How can a small helical protein hold on to a surface where greasy side chains sit among charges of both signs and exposed backbone? Covering nonpolar atoms is generally favorable, but a polar group cut off from water needs a new partner. That is the problem facing a 68-residue minibinder on the redox-sensing transcriptional repressor Rex from Spirochaetales.

The target sequence: MKKQISKPARERLIQLLRLLDQLEGSGEKTLITSGEIEMLTGWTDATVRRDISLLSANSATSSGYSIATLRTAIEDALSINRGERACCIVGLGRLGSALLEYEGLSSSSFVLKAGFDISKNRCETLRSSIPLYSTLRMERVIRDERIEFAILAVPEAVAQEVVDKLCEYGIKGIVNFTSRVLQVQETVSVQSLSVLDALQNLSSIV

The starting binder: SELDKLQDELTDIASRLSSGATPEEKKEIYRRAMAIKAAGERLKAAGDDDPADVQELLSYTNAVISNI

Predicted complex (target, then binder):
Amino acid sequence: MKKQISKPARERLIQLLRLLDQLEGSGEKTLITSGEIEMLTGWTDATVRRDISLLSANSATSSGYSIATLRTAIEDALSINRGERACCIVGLGRLGSALLEYEGLSSSSFVLKAGFDISKNRCETLRSSIPLYSTLRMERVIRDERIEFAILAVPEAVAQEVVDKLCEYGIKGIVNFTSRVLQVQETVSVQSLSVLDALQNLSSIV
Amino acid sequence: SELDKLQDELTDIASRLSSGATPEEKKEIYRRAMAIKAAGERLKAAGDDDPADVQELLSYTNAVISNI
């Protein structure tokens, strides 16, 4: 049974995974200490050790944490490398169409299978390496491609209606780029990403 | 087609509404949304388009109207 990891700890572990990738890319470093992690991130040594203790595999050695073991333990805890994880983009306006070209997914297990828009003209004219469909096809395509995640980039005014359909069609996770606070059933998870929210959070600190 | 044009206009007004329309802009958006709804109902009655496509247009339009 997987131990529950709090949202703050999960967010730190995702960032730690990115840090470890950066360190491997720049050199032949094989070990890292909690003190080194503190210096690079600003998280306290104690917080780092506590977060790492949540992982199922022991990466610790007498000289620090094995980077390879730590990476694998984080990936397992976050269920990241569990094979191909199918995603779609819904809404192909300025943001959604830009996300079609987002290369950050190319080194991950997350694969874009489809893009959807109500405008047939957009679906026919946008350049895309993946198939683009009208939203009428969402149910069929989501089921046929076993799509688990939707990146929601529709106008805010229609976001809840689109989400209701996505949930009905079996979507289990939503990355919400709209400003709408979404209502979803408890079996569906939402991660909201907003430039405004980020700025508001920063304004409370700086 | 007329349906294609209505879909494009619908995405335009939904985007304008979401980007912080003023009260005057909202009045114009409402008028445009009601015109799209009326046109969609005419297309539904005419029966020359795929009924599912017309119903999707109307449903999306109603969602936009509800959020003005």

All structures and outcomes here are computed, and none has been tested by experiment. The binder's first and third helices face the target around Ile118, Leu136 and Pro155; residues numbered above 68 always belong to the target. Each step makes substitutions in the baseline, the best design so far.

In what direction, if any, would Q7M with A63G move predicted binding to the target?

Prediction: Downward. In the starting binder, Gln7 lies against Ile118 and Ser119 and hydrogen-bonds to the Lys120 backbone, while Ala63 rests on Glu161. The variant cannot be placed reliably on the target. Glycine may loosen the third helix, but the two effects cannot be separated.

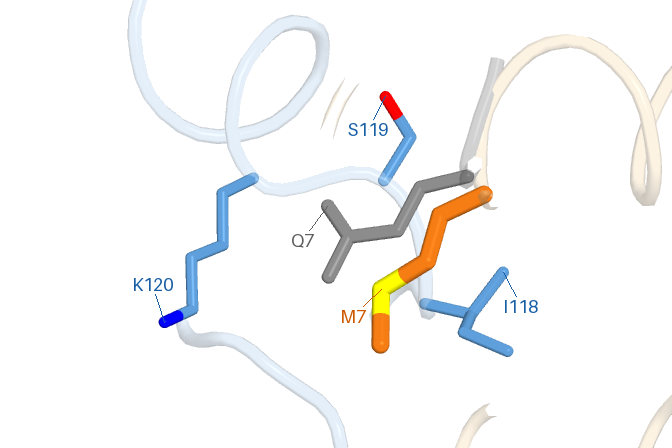
Q7M, with the old side chain in gray, the new one in orange, and target residues Ile118, Ser119 and Lys120 in blue. Throughout, dashed lines are the polar contacts of just the one model drawn; some don't hold up in repeat predictions, and the text doesn't count them.

Can you tell me whether S15N improves or worsens modelled binding?

Prediction: Worsens it. Ser15, in the first helix, only grazes the target's Pro155, and the asparagine variant has no dependable bound arrangement. So faint a contact does not explain the loss.

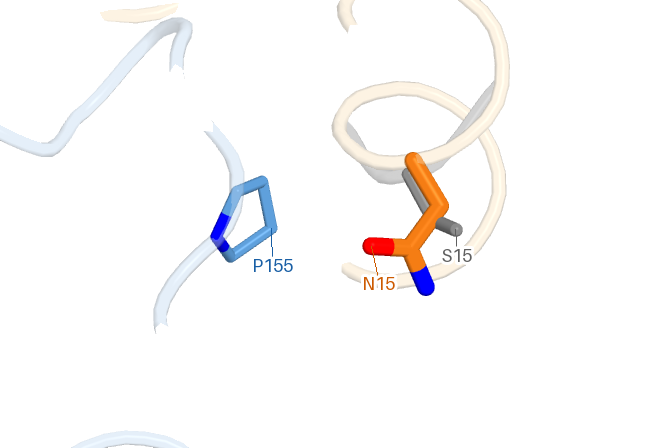
S15N beside the target's Pro155.

Does E56M bring about stronger predicted binding than the baseline's?

Prediction: No, binding weakens. Glu56, in the third helix, touches Ile118, Thr135 and Leu136, and hydrogen-bonds to Thr135 and the Leu136 backbone. Methionine may surrender those bonds without a compensating fit, though its placement is too uncertain to tell.

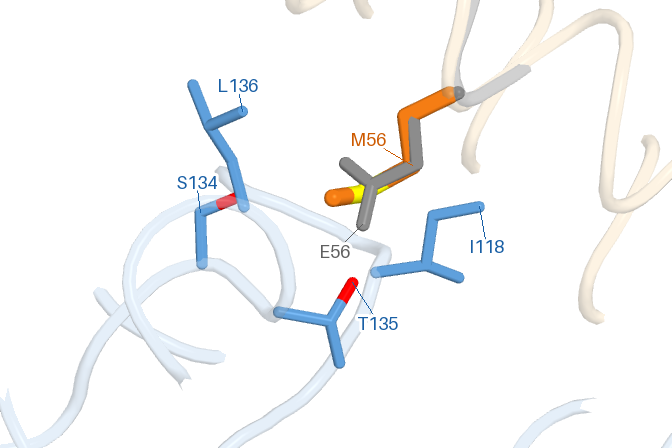
E56M with target residues Ile118, Thr135 and Leu136.

If you tried Q7M and E56T together, what would you anticipate for binding?

Prediction: A large improvement, and this becomes the baseline. Met7 gives up glutamine's bond to the Lys120 backbone and spans Ile118 and Leu136, while the compact Thr56 drops glutamate's hydrogen bonds but stays against Leu136. Elsewhere, the binder's Asp4 gains a salt bridge to Lys120, and Asp8 and Thr11 bond to the backbone of Lys120 and Ser119, respectively. Asp8 lets go of Asn121, and Leu17 of Ala157.

Methionine plausibly suits this nonpolar patch when a small neighbor leaves it room. Yet Q7M fares poorly alongside A63G, and E56T is never tried alone, so the credit belongs to the pair.

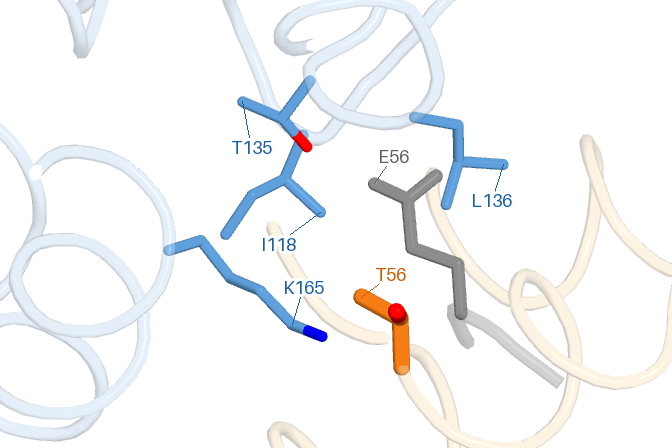
E56T with target residues Ile118, Thr135, Leu136 and Lys165.

Which direction does computed binding move with Y60L and N67S?

Prediction: Upward, and both join the baseline. In the third helix, Leu60 keeps tyrosine's contacts with Ile118 and Glu161 and exchanges Val162 for Val158. Asn67 merely leans on Ala157 in the preceding baseline, whereas Ser67 also hydrogen-bonds to its backbone. A better aliphatic fit, the added bond, or both could be responsible.

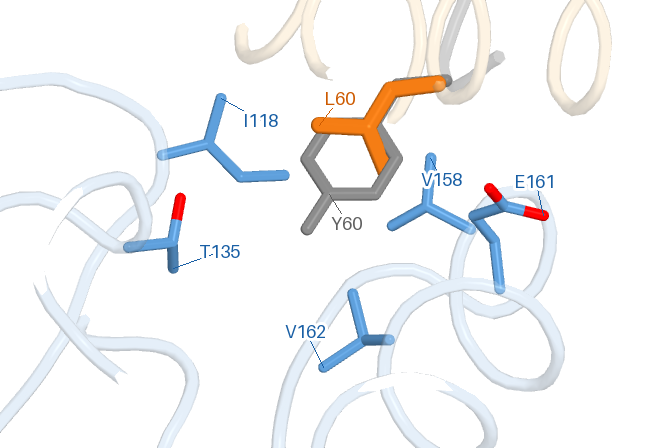
Y60L among target residues Ile118, Val158, Glu161 and Val162.

In what direction, if any, would L3Y with A14R move predicted binding?

Prediction: Sharply downward. In the first helix, Leu3 brushes the target's Leu136 and Ala14 sits against Pro155. The variant finds no trustworthy placement. Arginine may be too large for a spot that holds a methyl group, although Tyr3 could also contribute.

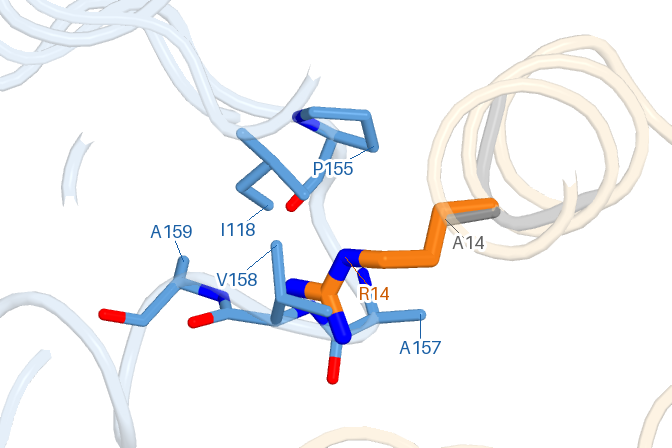
A14R, laid onto the earlier design's pose, near target residues Ile118, Pro155 and Val158.

Can you tell me whether T11I with S66D improves or worsens expected binding?

Prediction: Worsens it. Thr11, in the first helix, touches Ser119 and hydrogen-bonds to its backbone. Isoleucine lacks the hydroxyl and lies on Ile118 and Pro155 instead, perhaps a poor trade for a polar interaction. Binder position 66 has no lasting contact either way, but an indirect effect of its new charge remains possible.

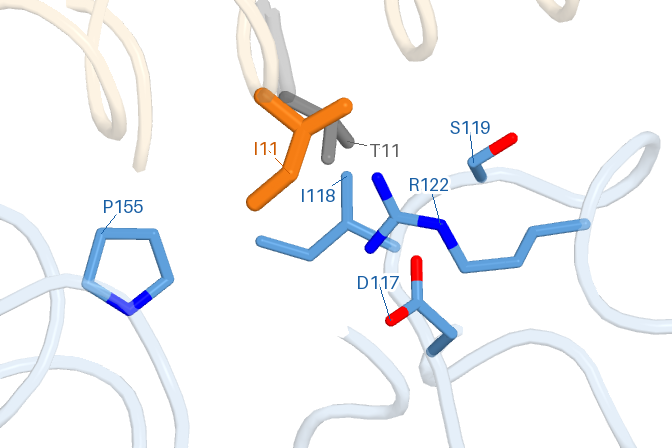
T11I with target residues Ile118, Ser119 and Pro155.

Do T11Y and S18F bring about stronger modelled binding than the baseline's?

Prediction: No, binding weakens greatly. Tyr11 spreads over Asp117, Ile118, Ser119 and Arg122 but lacks the bond to the Ser119 backbone. Phe18 still meets Pro155 but cannot keep serine's bond to the Glu156 backbone. The binder's Leu60 also leaves Ile118, suggesting that the rings disturb how the helices sit.

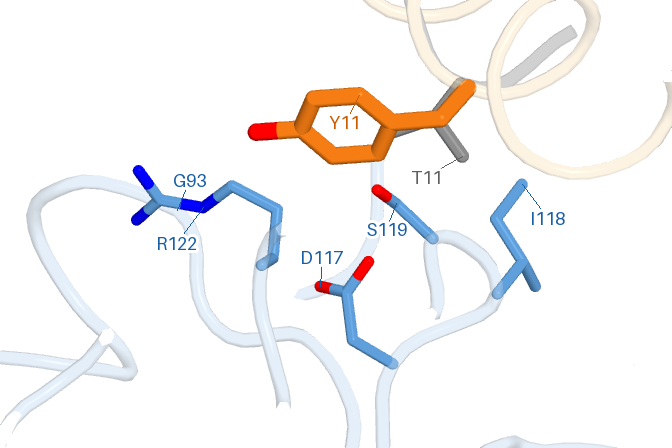
T11Y with target residues Asp117, Ile118, Ser119 and Arg122.

If you tried K44R in the binder, what outcome for binding would you anticipate?

Prediction: Essentially no change, so the baseline keeps lysine. Position 44 lies in the second helix, where neither side chain steadily reaches the target, and the positive charge is preserved.

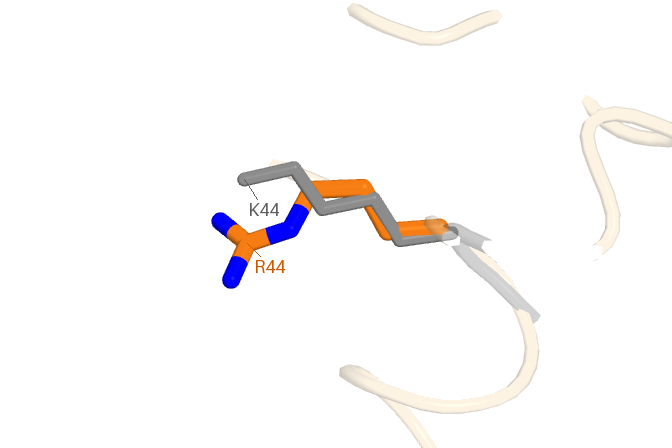
K44R, with no target residue close enough to be drawn.

Which direction does predicted binding move with S67V?

Prediction: Downward. Valine still touches the target's Ala157 but has no hydroxyl to offer its backbone. Because this substitution comes alone, it is good evidence that serine contributes, probably through that hydrogen bond.

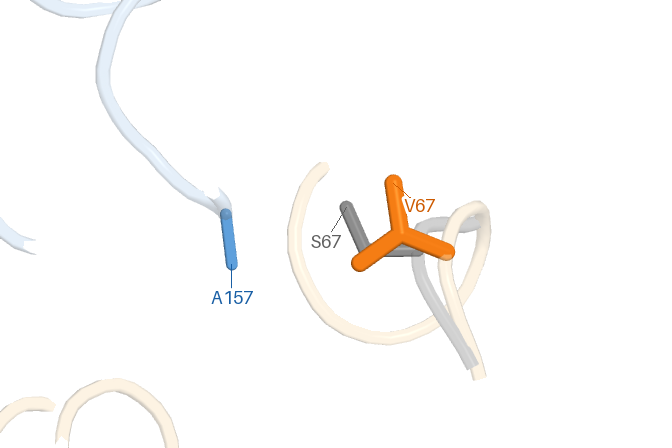
S67V beside the target's Ala157.

In what direction, if any, would D53V with S59H move computed binding?

Prediction: Far downward. In the third helix, Val53 keeps aspartate's contact with Leu136 but forfeits the salt bridge to Arg137, and His59 loses serine's hydrogen bond to Glu161. Although the binder's Ala63 now touches Glu161, Met7 slips off Leu136 and Thr11 off Ser119. Removing these polar anchors may shift the whole binder.

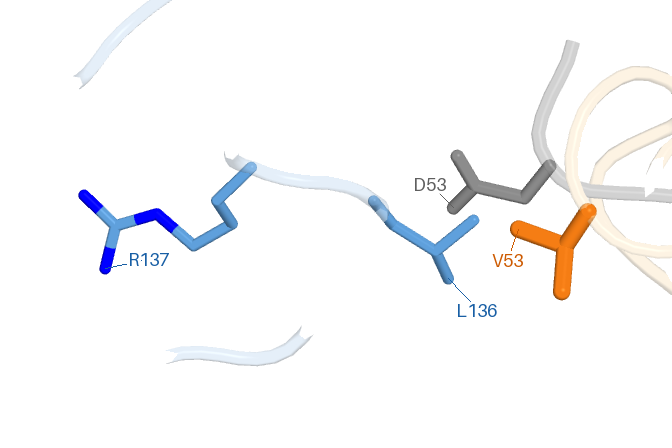
D53V with target residues Leu136 and Arg137.

Can you tell me whether D53V with S67Y improves or worsens predicted binding?

Prediction: Worsens it greatly. The bridge to Arg137 disappears again. Tyr67 lies along Glu156 and Ala157, bonding to Glu156 in place of the Ala157 backbone. Met7 and Thr11 lose the same contacts as in the previous step, which casts suspicion on the shared D53V without isolating it.

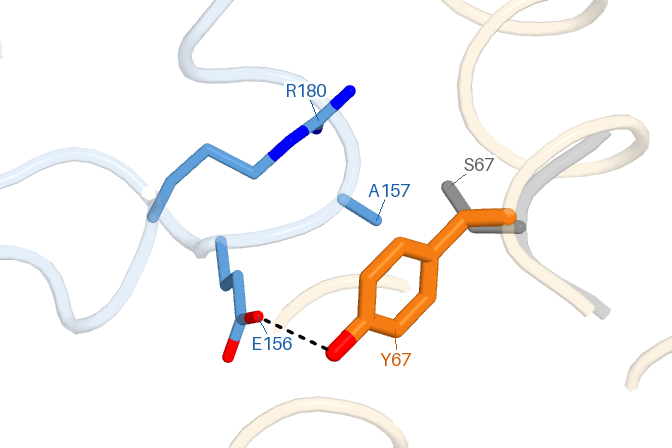
S67Y with target residues Glu156, Ala157 and Arg180.

Do D8H and S67F bring about stronger expected binding than the baseline's?

Prediction: No, binding becomes much weaker. His8, in the first helix, retains a hydrogen bond to Ser119 but loses aspartate's bond to the Lys120 backbone. Phe67 covers Glu156 and Ala157 without bonding to either, and Thr11 picks up Ile118. The added surface contact apparently cannot repay the lost backbone bonds.

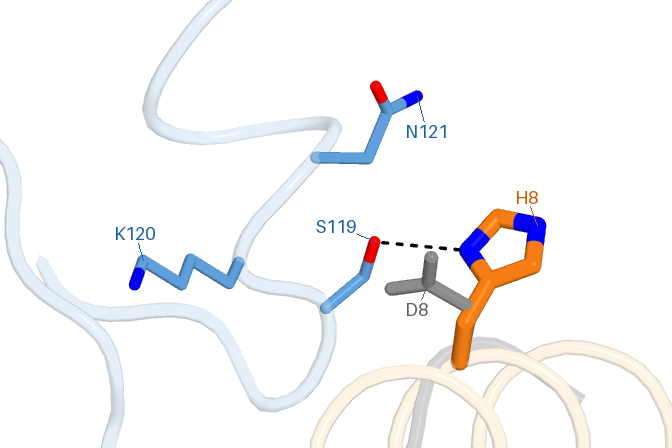
D8H with target residues Ser119, Lys120 and Asn121.

If you tried L3A, what would you anticipate for binding?

Prediction: A steep decline. Leu3 only skims the target's Leu136, and alanine makes no steady contact. Yet Met7 also loses Leu136, and Thr11 parts from Ser119, hydrogen bond included. Leucine may brace the first helix in position, so a residue at the margin can matter more than its own contacts suggest.

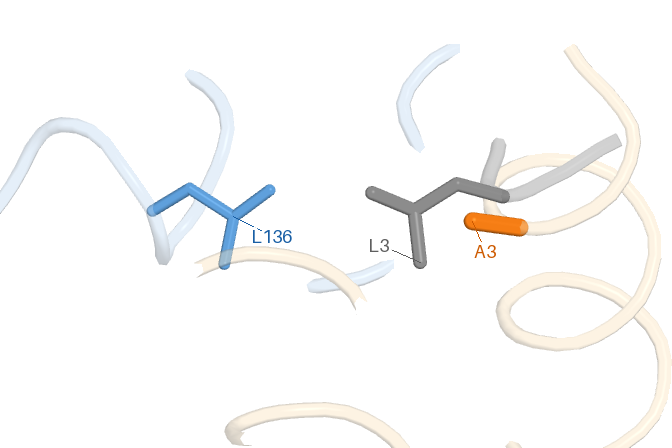
L3A near the target's Leu136.

Which direction does modelled binding move with S15Y and S18F?

Prediction: Downward. Tyr15 reaches much farther than serine, touching Gly93, Arg122 and Pro155 and bonding to the Gly93 backbone, while Asp8 gains a bond to the Asn121 backbone. However, Phe18 keeps only Pro155, losing the Glu156 backbone bond, and Ser67 loses its bond to Ala157. Those losses may outweigh the gains.

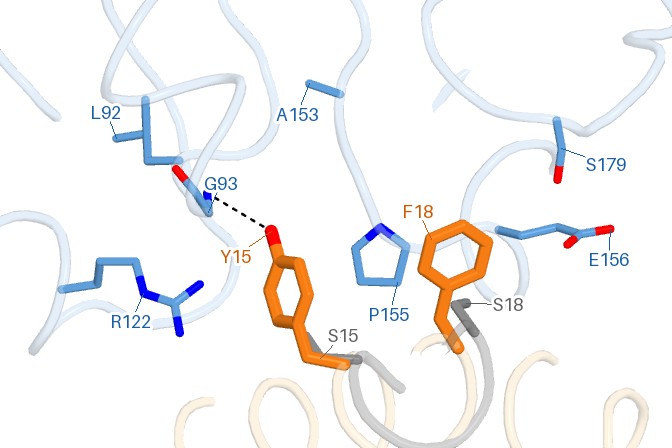
S15Y and S18F with target residues Gly93, Arg122, Pro155 and Glu156.

In what direction, if any, would D4G with E24A move predicted binding?

Prediction: Steeply downward. Gly4 abolishes aspartate's salt bridge to the target's Lys120, and its flexibility may fray the first helix. Position 24, in the second helix, has no persistent target contact before or after. D4G is thus the likelier cause, though it is not tested alone.

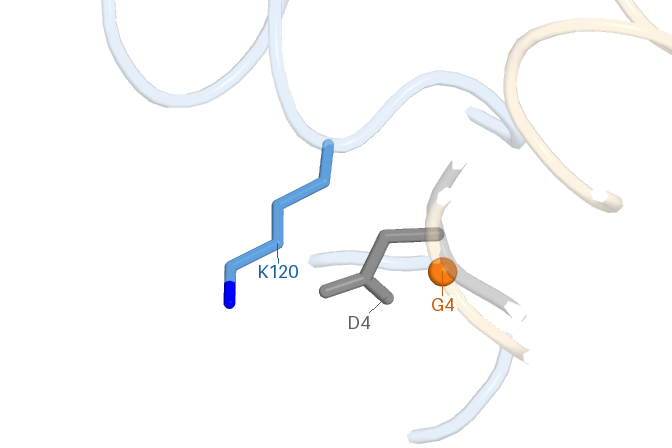
D4G beside the target's Lys120.

Can you tell me whether L3Q with A14Y improves or worsens computed binding?

Prediction: Worsens it severely. The variant has no reliable placement from which to read contacts. Glutamine replaces the nonpolar leucine near Leu136, and tyrosine puts a large ring where alanine meets Pro155. Either could unseat the first helix.

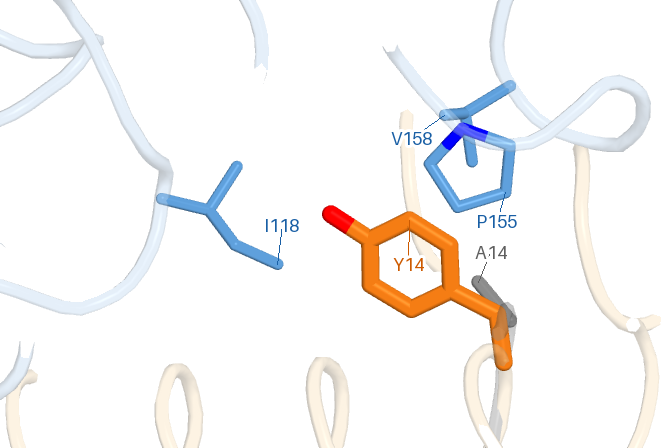
A14Y with target residues Ile118, Pro155 and Val158.

Does T11K bring about stronger predicted binding than the baseline's?

Prediction: Yes, stronger binding results, and the baseline takes up lysine. Lys11 gives up threonine's bond to the Ser119 backbone but stretches along Asp117, Ile118 and Ser119 and forms a salt bridge with Asp117. The binder's Asp8 adds a bond to the Asn121 backbone. Unlike isoleucine or tyrosine, lysine supplies a complementary charge, which seems to outweigh both the lost bond and the nearby positive Arg122.

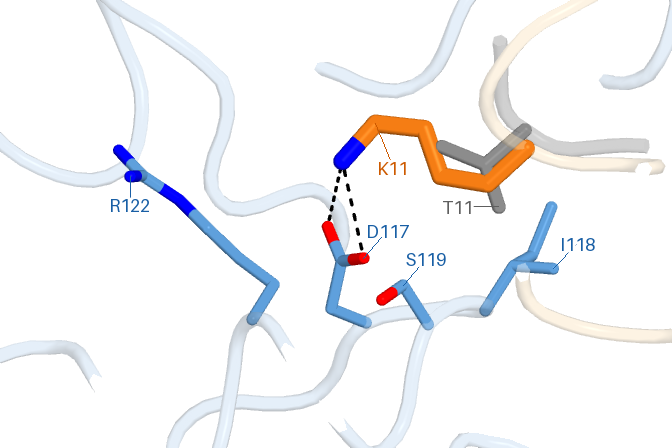
T11K with target residues Asp117, Ile118, Ser119 and Arg122.

The best design overall carries Q7M, T11K, E56T, Y60L and N67S. It is predicted to bind far better than the starting binder, with a confidently modelled interface.

Its sequence: SELDKLMDELKDIASRLSSGATPEEKKEIYRRAMAIKAAGERLKAAGDDDPADVQTLLSLTNAVISSI

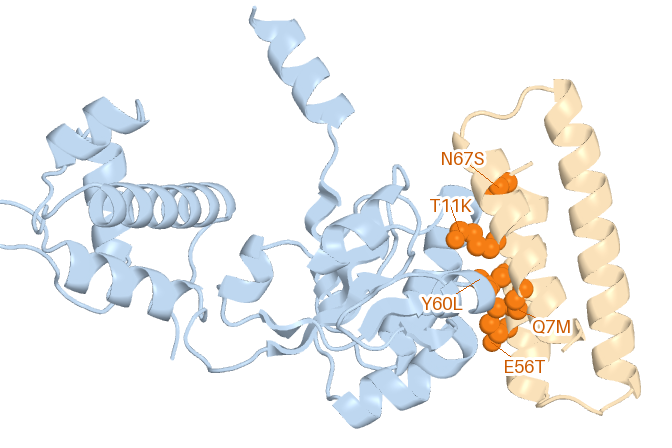
The final complex, with the target in pale blue, the binder in pale orange, and side chains that differ from the start as orange spheres.

What, then, does this target want from a binder? The predictions favor a center of modestly sized side chains: Met7 across the target's Ile118 and Leu136, Leu60 against Ile118 and Val158, and a compact Thr56 beside Leu136 and Lys165, with Leu3 retained at the edge. Around that center they favor matched charges, pairing the binder's Asp4 with Lys120, Lys11 with Asp117, and Asp53 with Arg137.

They also favor short polar side chains that reach the target's backbone, with Asp8 at Lys120 and Asn121, Ser18 at Glu156, and Ser67 at Ala157, while Ser59 bonds to Glu161 and a small Ala14 fits against Pro155. Among these choices, single substitutions speak most directly for Leu3, Lys11 and Ser67; the rest depend on paired changes and modelled contacts. The predictions disfavor glycine in the contacting helices, bulky residues at binder positions 14, 15, 18 and 67, and trading a hydrogen bond or salt bridge at the rim for extra surface alone.